Designing a minibinder against a fly peptidoglycan-recognition protein

The target is a peptidoglycan-recognition protein from Diptera, or possibly one domain of it.

Target sequence: MSTIHSDLVPNLGNGHLVIDRMQWGASDLVANKLSVPLKHPIPYVLITHIGVQSVPCYNIYKCSIKMRTIQDSAIAEKGLVDIQSNFYVGSDGYVYVGRGWNWANTYANSSLAITFMGDYGRYEPNEKQLEATQYLLAHGLTNKFIDLNYKLVAQNQTKSSKSPGANVYRIIKKWPHFYPCGMDDNPPCGSELGLPYPWNANM

The binder is a helical miniprotein of 73 residues, starting from: DEEEDLEIVEDMLKEIEGALDEVIESIKQFIRQGGKFTPEEEERFVRRVKRFGGLITFLIIYLKEVKERKEEQ

This is the structural model for those sequences.
């Protein structure tokens, strides 16, 4: 059993598997409607969480169900063309592909949005998902998807929001690439992360 | 626990069975149509095969997670 999985899915390192859209069961009806590209190298990383009392998922089966639920809500309830973030990180330590490296998320179109799969105002992130996030970013650096000096920003710095939850926020604030825009005397976020969606809709 | 793992595996096996049935239906359609697909039918067949294979991969990954959890106890 231990050797078979390395041949079946990408491994970012230390068992942090990348679960693509086909594997978690993404809707095929909407996948081709993404139209706003992300230009590489991406200058910002935006950290969010699901919130809304979402219970973390601890295995590929439950995380895949959660991915499908998140996508269905984005499409049916929010009227979006697809799931919102570029990547999602489960408490199983796997990375679930949302919009991927090449298409803009709905939050900030000069950023790579990575969403922690749960409500991290209520739950603690685990070491597996924190490490998976760091391995994903290292992969992005190695492949020049993200800028060597990328700036990591929490969603609650960009607007009035609880995302990514206090339990994630206090940890990522200590990460080397953390960028304190919108805090204390620093300039606001927003323009640095890309154009706001209302006036960027037709670019 | 062991009962939850069994329930999950049973659900995964039911999904695999359903995905296999869909692949079989596509193959039957192909044969009945004289070995031909329209572009839309071909795309659907490829999706069904990929879904079936992906579900097998899921089962393997899940069983590895179970093994690792047991080894940590």
């Amino acid at each position: 059993m231990s050797t078979i999985h390395s041949d079946l899915v990408p491994n970012l390192g230390n068992g942090h598997l990348v679960i693509d859209r086909m594997q978690w069961g993404a809707s095929d009806l909407v996948a081709n409607k993404l139209s706003v590209p992300l230009k590489h190298p991406i200058p910002y990383v935006l950290i969010t969480h699901i919130g809304v009392q979402s219970v973390p998922c601890y295995n590929i089966y439950k995380c895949s169900i959660k991915m499908r639920t998140i996508q269905d809500s984005a499409i049916a309830e929010k009227g979006l063309v697809d799931i919102q973030s570029n990547f999602y990180v489960g408490s199983d330590g796997y990375v679930y592909v949302g919009r991927g490296w090449n298409w803009a998320n709905t939050y900030a179109n000069s950023s790579l949005a990575i969403t922690f799969m749960g409500d991290y105002g209520r739950y603690e992130p685990n070491e597996k998902q924190l490490e998976a996030t760091q391995y994903l970013l290292a992969h992005g650096l190695t492949n020049k998807f993200i800028d060597l000096n990328y700036k990591l920003v929490a969603q609650n710095q960009t607007k009035s929001s609880k995302s990514p939850g206090a339990n994630v926020y206090r940890i990522i604030k200590k990460w080397p690439h953390f960028y304190p825009c919108g805090m204390d005397d620093n300039p606001p976020c927003g323009s640095e992360l890309g154009l706001p969606y209302p006036w960027n809709a037709n670019m | 626990d062991e009962e939850e793992d069994l329930e999950i595996v049973e659900d995964m096996l039911k999904e695999i069975e359903g995905a296999l049935d869909e692949v079989i239906e596509s193959i039957k359609q192909f044969i009945r149509q004289g070995g031909k697909f329209t572009p839309e039918e071909e795309e659907r067949f490829v999706r069904r095969v990929k879904r079936f294979g992906g579900l097998i991969t899921f089962l393997i990954i899940y069983l590895k997670e179970v093994k690792e959890r047991k080894e940590e106890q």

The site brings together the target's N-terminal loop, strand residues such as Leu17 and Tyr94, and helical stretches around Gln23 and Tyr61. Every structure and binding outcome here comes from prediction, and none from experiment. All mutations are in the binder, and each mutant is compared with the working design, the best so far. The starting design cannot be placed reliably on the target.

What happens with Ile8Val in helix 1 and Tyr62Arg in helix 2? Predicted affinity is about the same, and the starting design stays. One mutation trims a hydrophobic side chain and the other trades a ring for a positive charge, but with the binder's position uncertain both before and after, there are no contacts to interpret.

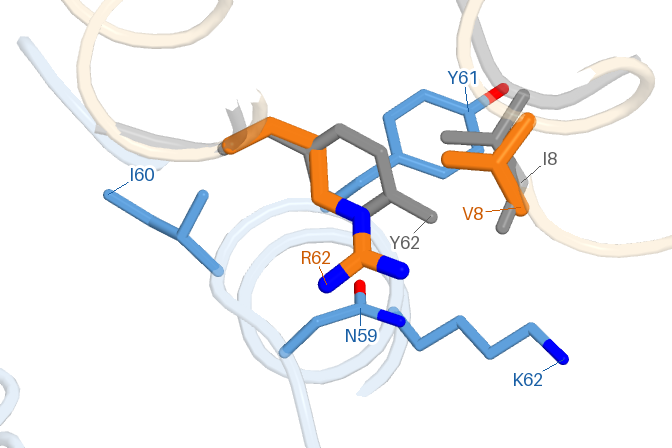
Ile8Val and Tyr62Arg beside target residues Asn59 to Lys62, with old side chains gray, new ones orange and the target's residues blue. Throughout, dashed lines are the polar contacts of just the one model drawn; only those that persist from model to model count as bonds in the text.

How do Arg51Lys and Glu65Asp, both in helix 2, affect the design? The mutant is predicted to bind better and becomes the working design. The binder now has a defined position, in which Asp65 lies against target Tyr94 and hydrogen-bonds to it, while Lys51 has no consistent partner. The shorter acid may suit that tyrosine, though the gain belongs to the pair.

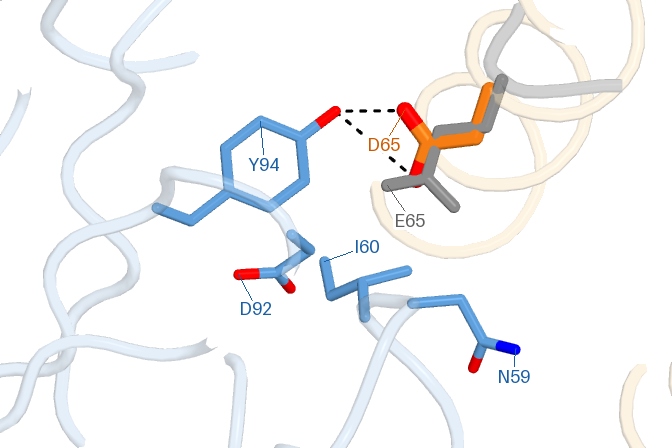
Glu65Asp with target Asn59, Ile60, Asp92 and Tyr94.

What do Gly54Tyr and Thr57Met do in helix 2? They are predicted to destabilize the complex and are dropped. The backbone of Gly54 hydrogen-bonds to target Gln23, and Thr57 rests against target Leu8 and Gln23. With both enlarged, the binder has no reliable placement. A plausible reading is that the helix runs too close to the target here to fit so much bulk.

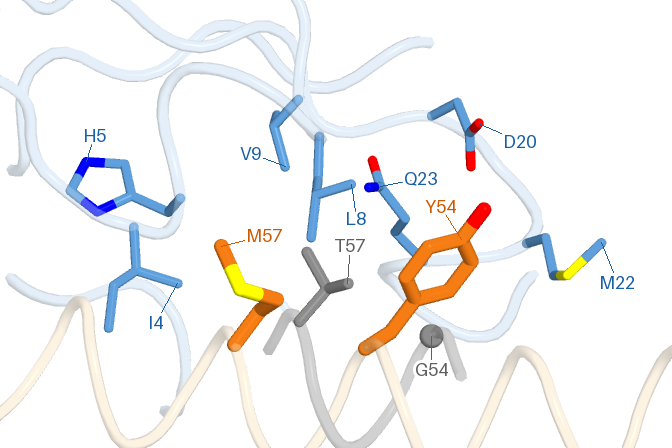
Gly54Tyr and Thr57Met with target residues including Leu8, Met22 and Gln23.

How does the binder fare with Met12Trp in helix 1 and Arg47Lys in helix 2? It is far less likely to bind, by the model, and neither mutation is kept. Beforehand, Met12 packs against target Tyr61 and Arg47 only grazes target Asp28. Afterward, the binding arrangement is uncertain. A rigid indole replacing a flexible methionine is the likelier culprit, but it is not tested alone.

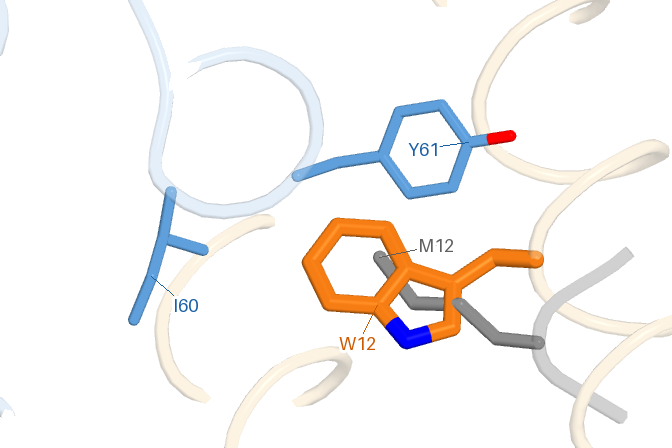
Met12Trp with target Ile60 and Tyr61.

What follows from Lys64Leu and Glu72Arg, toward the end of helix 2? Predicted binding hardly moves, so the working design stands. Lys64 lies against target His5, and Leu64 reaches target Ile4 as well. However, Arg72 puts a positive charge near target Lys128, which Glu72 only brushes, and binder Lys50 loses contact with target Met22. These effects may cancel, or may all be small.

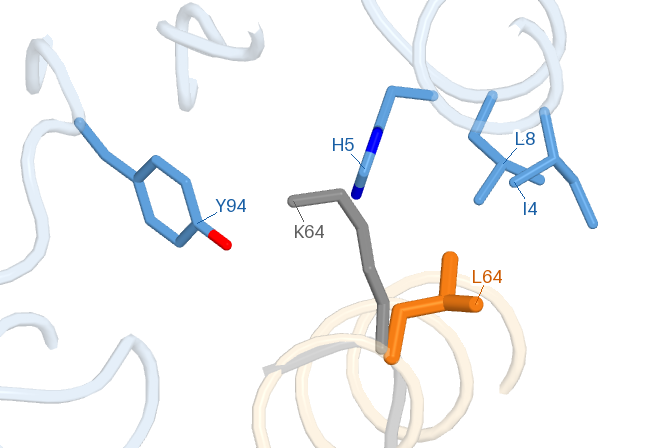
Lys64Leu with target Ile4, His5, Leu8 and Tyr94.

What is the effect of Tyr62Asn alone, in helix 2? Predicted affinity is lower, and the tyrosine stays. Its ring lies across target Asn59, Ile60 and Tyr61, whereas the asparagine mutant cannot be placed with confidence. The small amide probably offers too little surface to cover this patch.

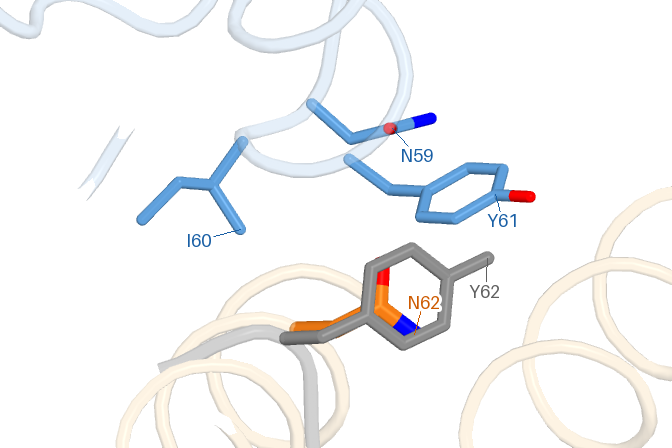
Tyr62Asn with target Asn59, Ile60 and Tyr61.

Where do Asp11Leu in helix 1 and Arg47Lys in helix 2 leave the design? It is predicted to bind about as well as before, and the pair is set aside. Leu11 replaces the aspartate's hydrogen bond to target Tyr61 with nonpolar packing. Lys47 turns a glancing contact with target Asp28 into a salt bridge, and binder Phe58 gains contact with target Gln23. Since Lys47 is tolerated here, suspicion for the earlier large loss falls further on Trp12.

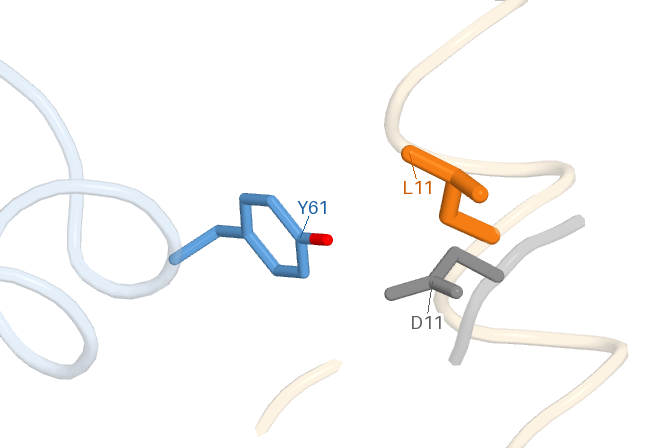
Asp11Leu with target Tyr61.

How does Tyr62His compare with the working design? This mutant is predicted to bind worse and is discarded. The tyrosine's packing against target Asn59, Ile60 and Tyr61 again gives way to an uncertain placement. Histidine is aromatic, but smaller and more polar, which suggests that having a ring is not enough here.

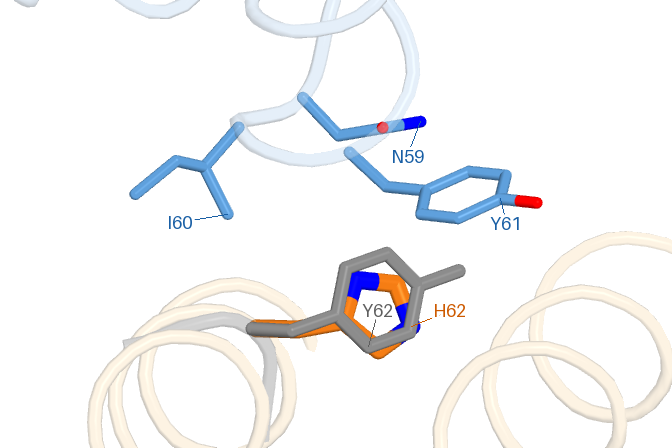
Tyr62His with target Asn59, Ile60 and Tyr61.

What about Arg47Phe by itself, in helix 2? By the model, binding is neither more nor less likely, and Arg47 remains. The phenylalanine gives up the arginine's faint contact with target Asp28 and settles against target Met22. That is a reasonable nonpolar pairing, but it seems to add little.

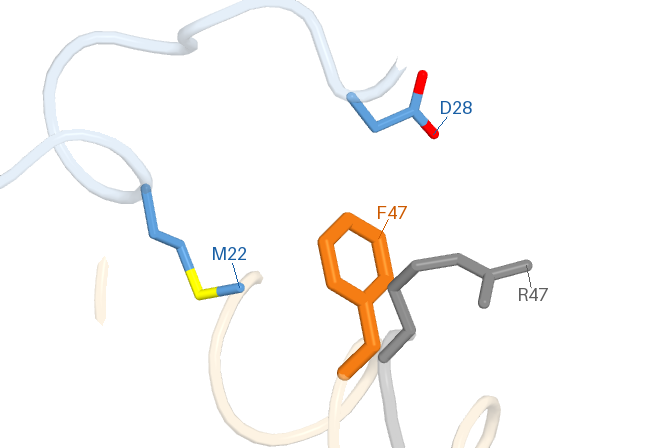
Arg47Phe with target Met22 and Asp28.

What does Phe58Asn do in the middle of helix 2? Predicted affinity is higher, and the mutant becomes the working design. Phe58 packs against target Ile60, Tyr61 and Ser64. Asn58 still touches Ile60 and hydrogen-bonds to both the backbone and side chain of target Gln23, polar groups that a phenyl ring cannot pair with in this way.

The surroundings also shift. Binder Glu15 forms a salt bridge with target Arg68, and Arg47 closes on target Asp28. The hydrogen bonds from Asp11 to target Tyr61 and from Gly54 to target Gln23 disappear, as does Tyr62's contact with Tyr61. This single mutation earns the gain, probably through its new bonds and this reseating.

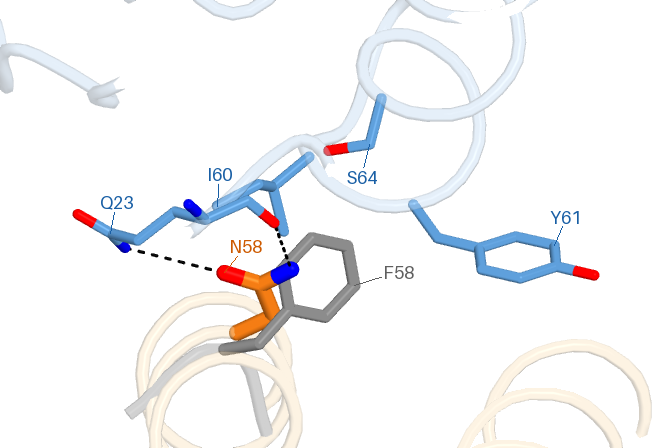
Phe58Asn with target Gln23, Ile60, Tyr61 and Ser64.

What comes of Asn58Gln together with Ile61Val, also in helix 2? Predicted affinity is essentially unchanged, and neither is adopted. Gln58 keeps the bond to the backbone of target Gln23 and the contact with target Ile60, but loses the bond to Gln23's side chain. Val61 still packs against target Leu17, Ile60 and Tyr94, though it no longer reaches target Val9, and binder Thr57 moves against Gln23. Both positions appear to tolerate a similar side chain.

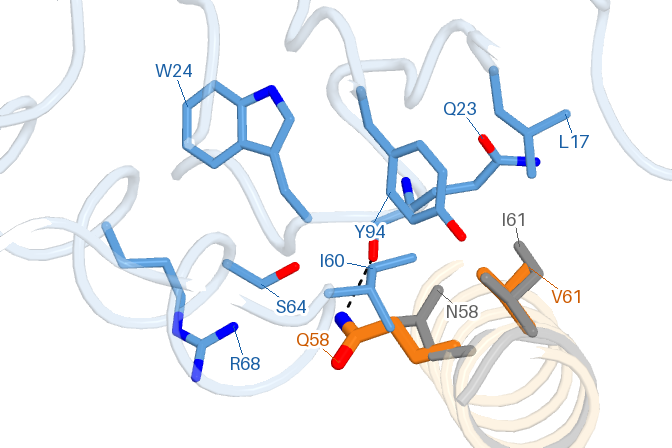
Asn58Gln and Ile61Val with target residues including Leu17, Gln23, Ile60 and Tyr94.

How does the complex respond to Asp11Asn in helix 1 and Thr57Lys in helix 2? The pair is predicted to stabilize it and joins the working design. Asp11 by now only packs against target Tyr61, and Asn11 adds a hydrogen bond to it. Thr57 merely skims target Leu8, Val9 and Gln23, while the longer Lys57 lies against Gln23. Either could account for the gain. Position 57 can evidently hold a long side chain, at least in this setting.

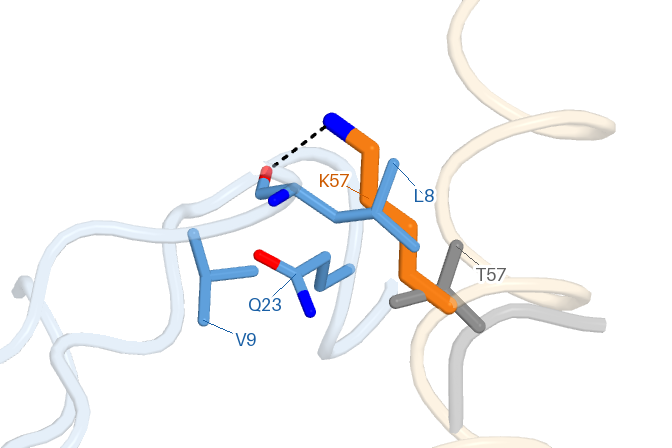
Thr57Lys with target Leu8, Val9 and Gln23.

What happens when helix 2 takes Gly54Ala and Lys64Tyr? The mutant is more likely to bind, by the model, and both mutations are carried forward. Gly54 scarcely meets target Gln23, but Ala54 packs against both Met22 and Gln23. Its methyl group may fill a gap too small for the tyrosine tried earlier, and alanine also favors a helix. Tyr64 rests on target His5, which Lys64 now only brushes. The gain comes despite losing Glu15's salt bridge to target Arg68 and Lys57's packing against target Gln23.

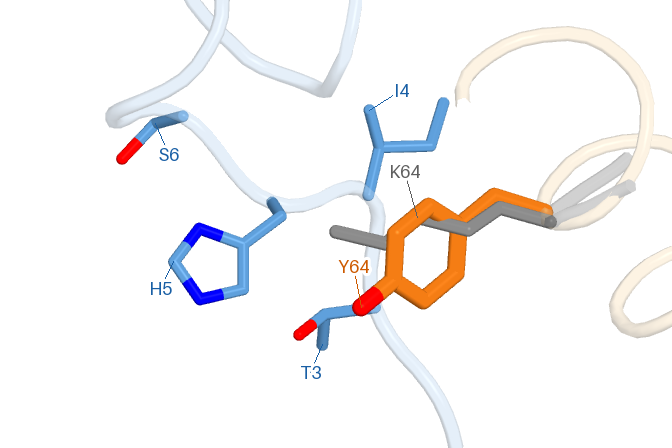
Lys64Tyr with target Thr3, Ile4, His5 and Ser6.

What results from Ile31Lys in helix 1 with Ala54Gly in helix 2? Predicted affinity falls, and the working design is retained. Position 31 has no lasting target contact with either side chain, while Gly54 loses most of alanine's packing against target Met22 and Gln23. Binder Glu15 gains contacts with target Tyr61 and Arg68, and Asp65 regains its hydrogen bond to target Tyr94, without making up the loss. This supports a role for the methyl group, although Lys31 could also disturb the binder's own fold.

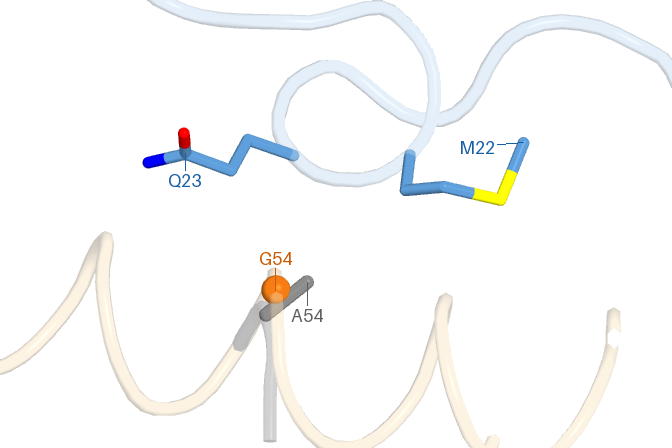
Ala54Gly with target Met22 and Gln23.

How does Arg47Phe behave in the present working design? Predicted binding stays level, so the arginine is kept. Arg47 now packs against target Asp28 and forms a salt bridge with it, whereas Phe47 packs against Asp28 and Met22. Nonpolar contact appears to be a fair exchange for the charge pair.

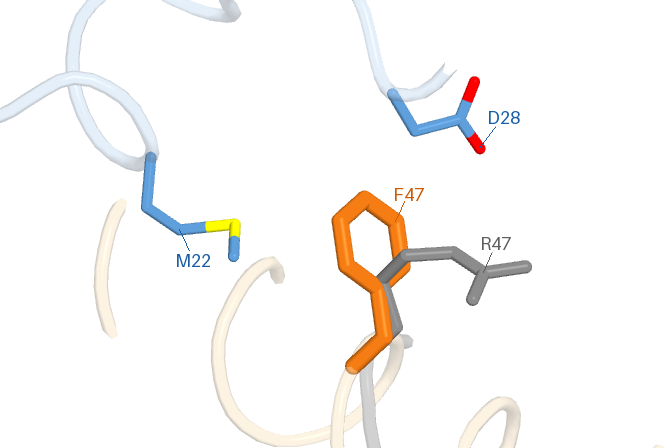
Arg47Phe with target Met22 and Asp28.

What is the outcome of Ile8Met in helix 1 with Tyr62Asn in helix 2? The mutant is predicted to bind far worse and is rejected. Met8 keeps isoleucine's contact with target Tyr61 and adds Asn59, but Asn62 hardly reaches target Asn59 and Ile60, which the tyrosine covers. The Glu15 salt bridge to target Arg68 and the Asp65 bond to target Tyr94 return without rescuing it. The earlier single mutants point to position 62, though Met8 may share the blame.

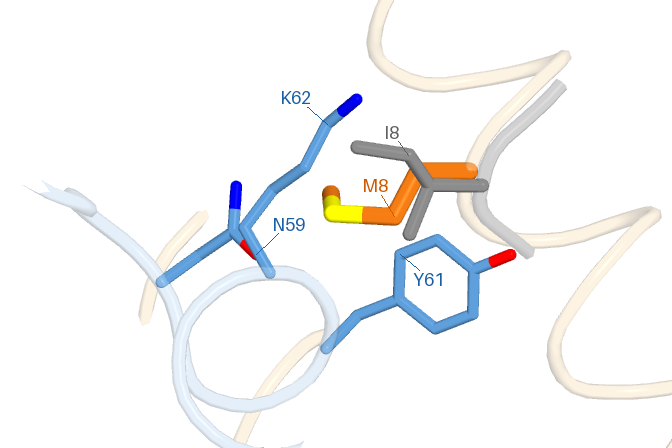
Ile8Met with target Asn59, Tyr61 and Lys62.

What do Arg47Phe and Tyr64Leu do together in helix 2? They make no clear difference to predicted affinity and are not kept. Phe47 again exchanges the salt bridge to target Asp28 for packing against Met22 and Asp28. Leu64 lies against target Ile4 instead of His5, so the target's N-terminal loop seems to accept either side chain.

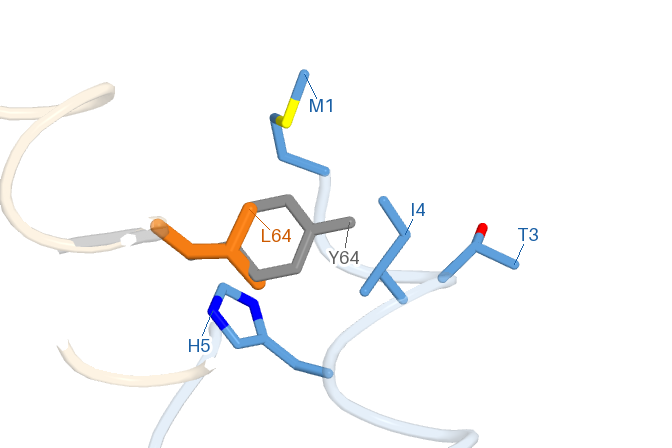
Tyr64Leu with target Met1, Thr3, Ile4 and His5.

The best design overall carries Asp11Asn, Arg51Lys, Gly54Ala, Thr57Lys, Phe58Asn, Lys64Tyr and Glu65Asp. It is predicted to bind far better than the start, with a confidently modelled interface.

Final sequence: DEEEDLEIVENMLKEIEGALDEVIESIKQFIRQGGKFTPEEEERFVRRVKKFGALIKNLIIYLYDVKERKEEQ

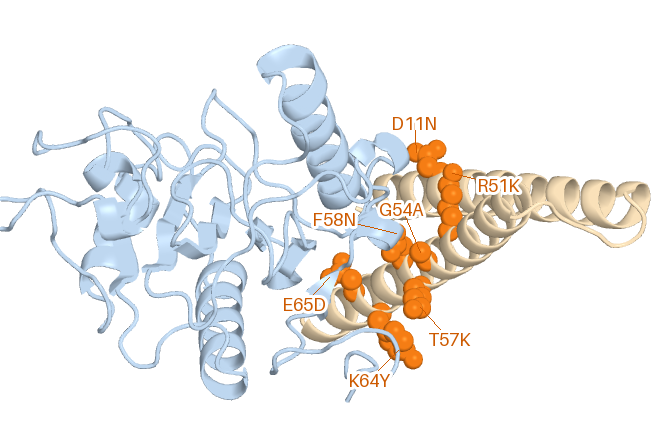
The whole final complex, with the target pale blue, the binder pale orange and the side chains that differ from the start as orange spheres.

The predictions favor a binder whose helix 2 combines nonpolar packing with well-placed hydrogen bonds. The clearest preferences are tyrosine at 62, covering target Asn59 and Ile60, and an amide at 58, bonding to target Gln23. Alanine at 54 appears to fit snugly against target Met22 and Gln23, with Lys50 also touching Met22. Binder Ile61 meets target Val9, Leu17, Ile60 and Tyr94, where valine seems tolerable, and binder Ile60 packs against target Leu8. From helix 1, Ile8, Asn11 and Met12 gather around target Tyr61, with Asn11 hydrogen-bonding to it, while Glu4 pairs with target Lys62.

Positions 47 and 64 are more permissive, taking arginine or phenylalanine and tyrosine or leucine, respectively. The predictions argue against asparagine or histidine at 62 and, on evidence from paired mutations, against tryptophan at 12 and either tyrosine or a return to glycine at 54. Extra polar links to target Arg68 and Tyr94 do not appear to compensate for losing the close packing at the center of the interface.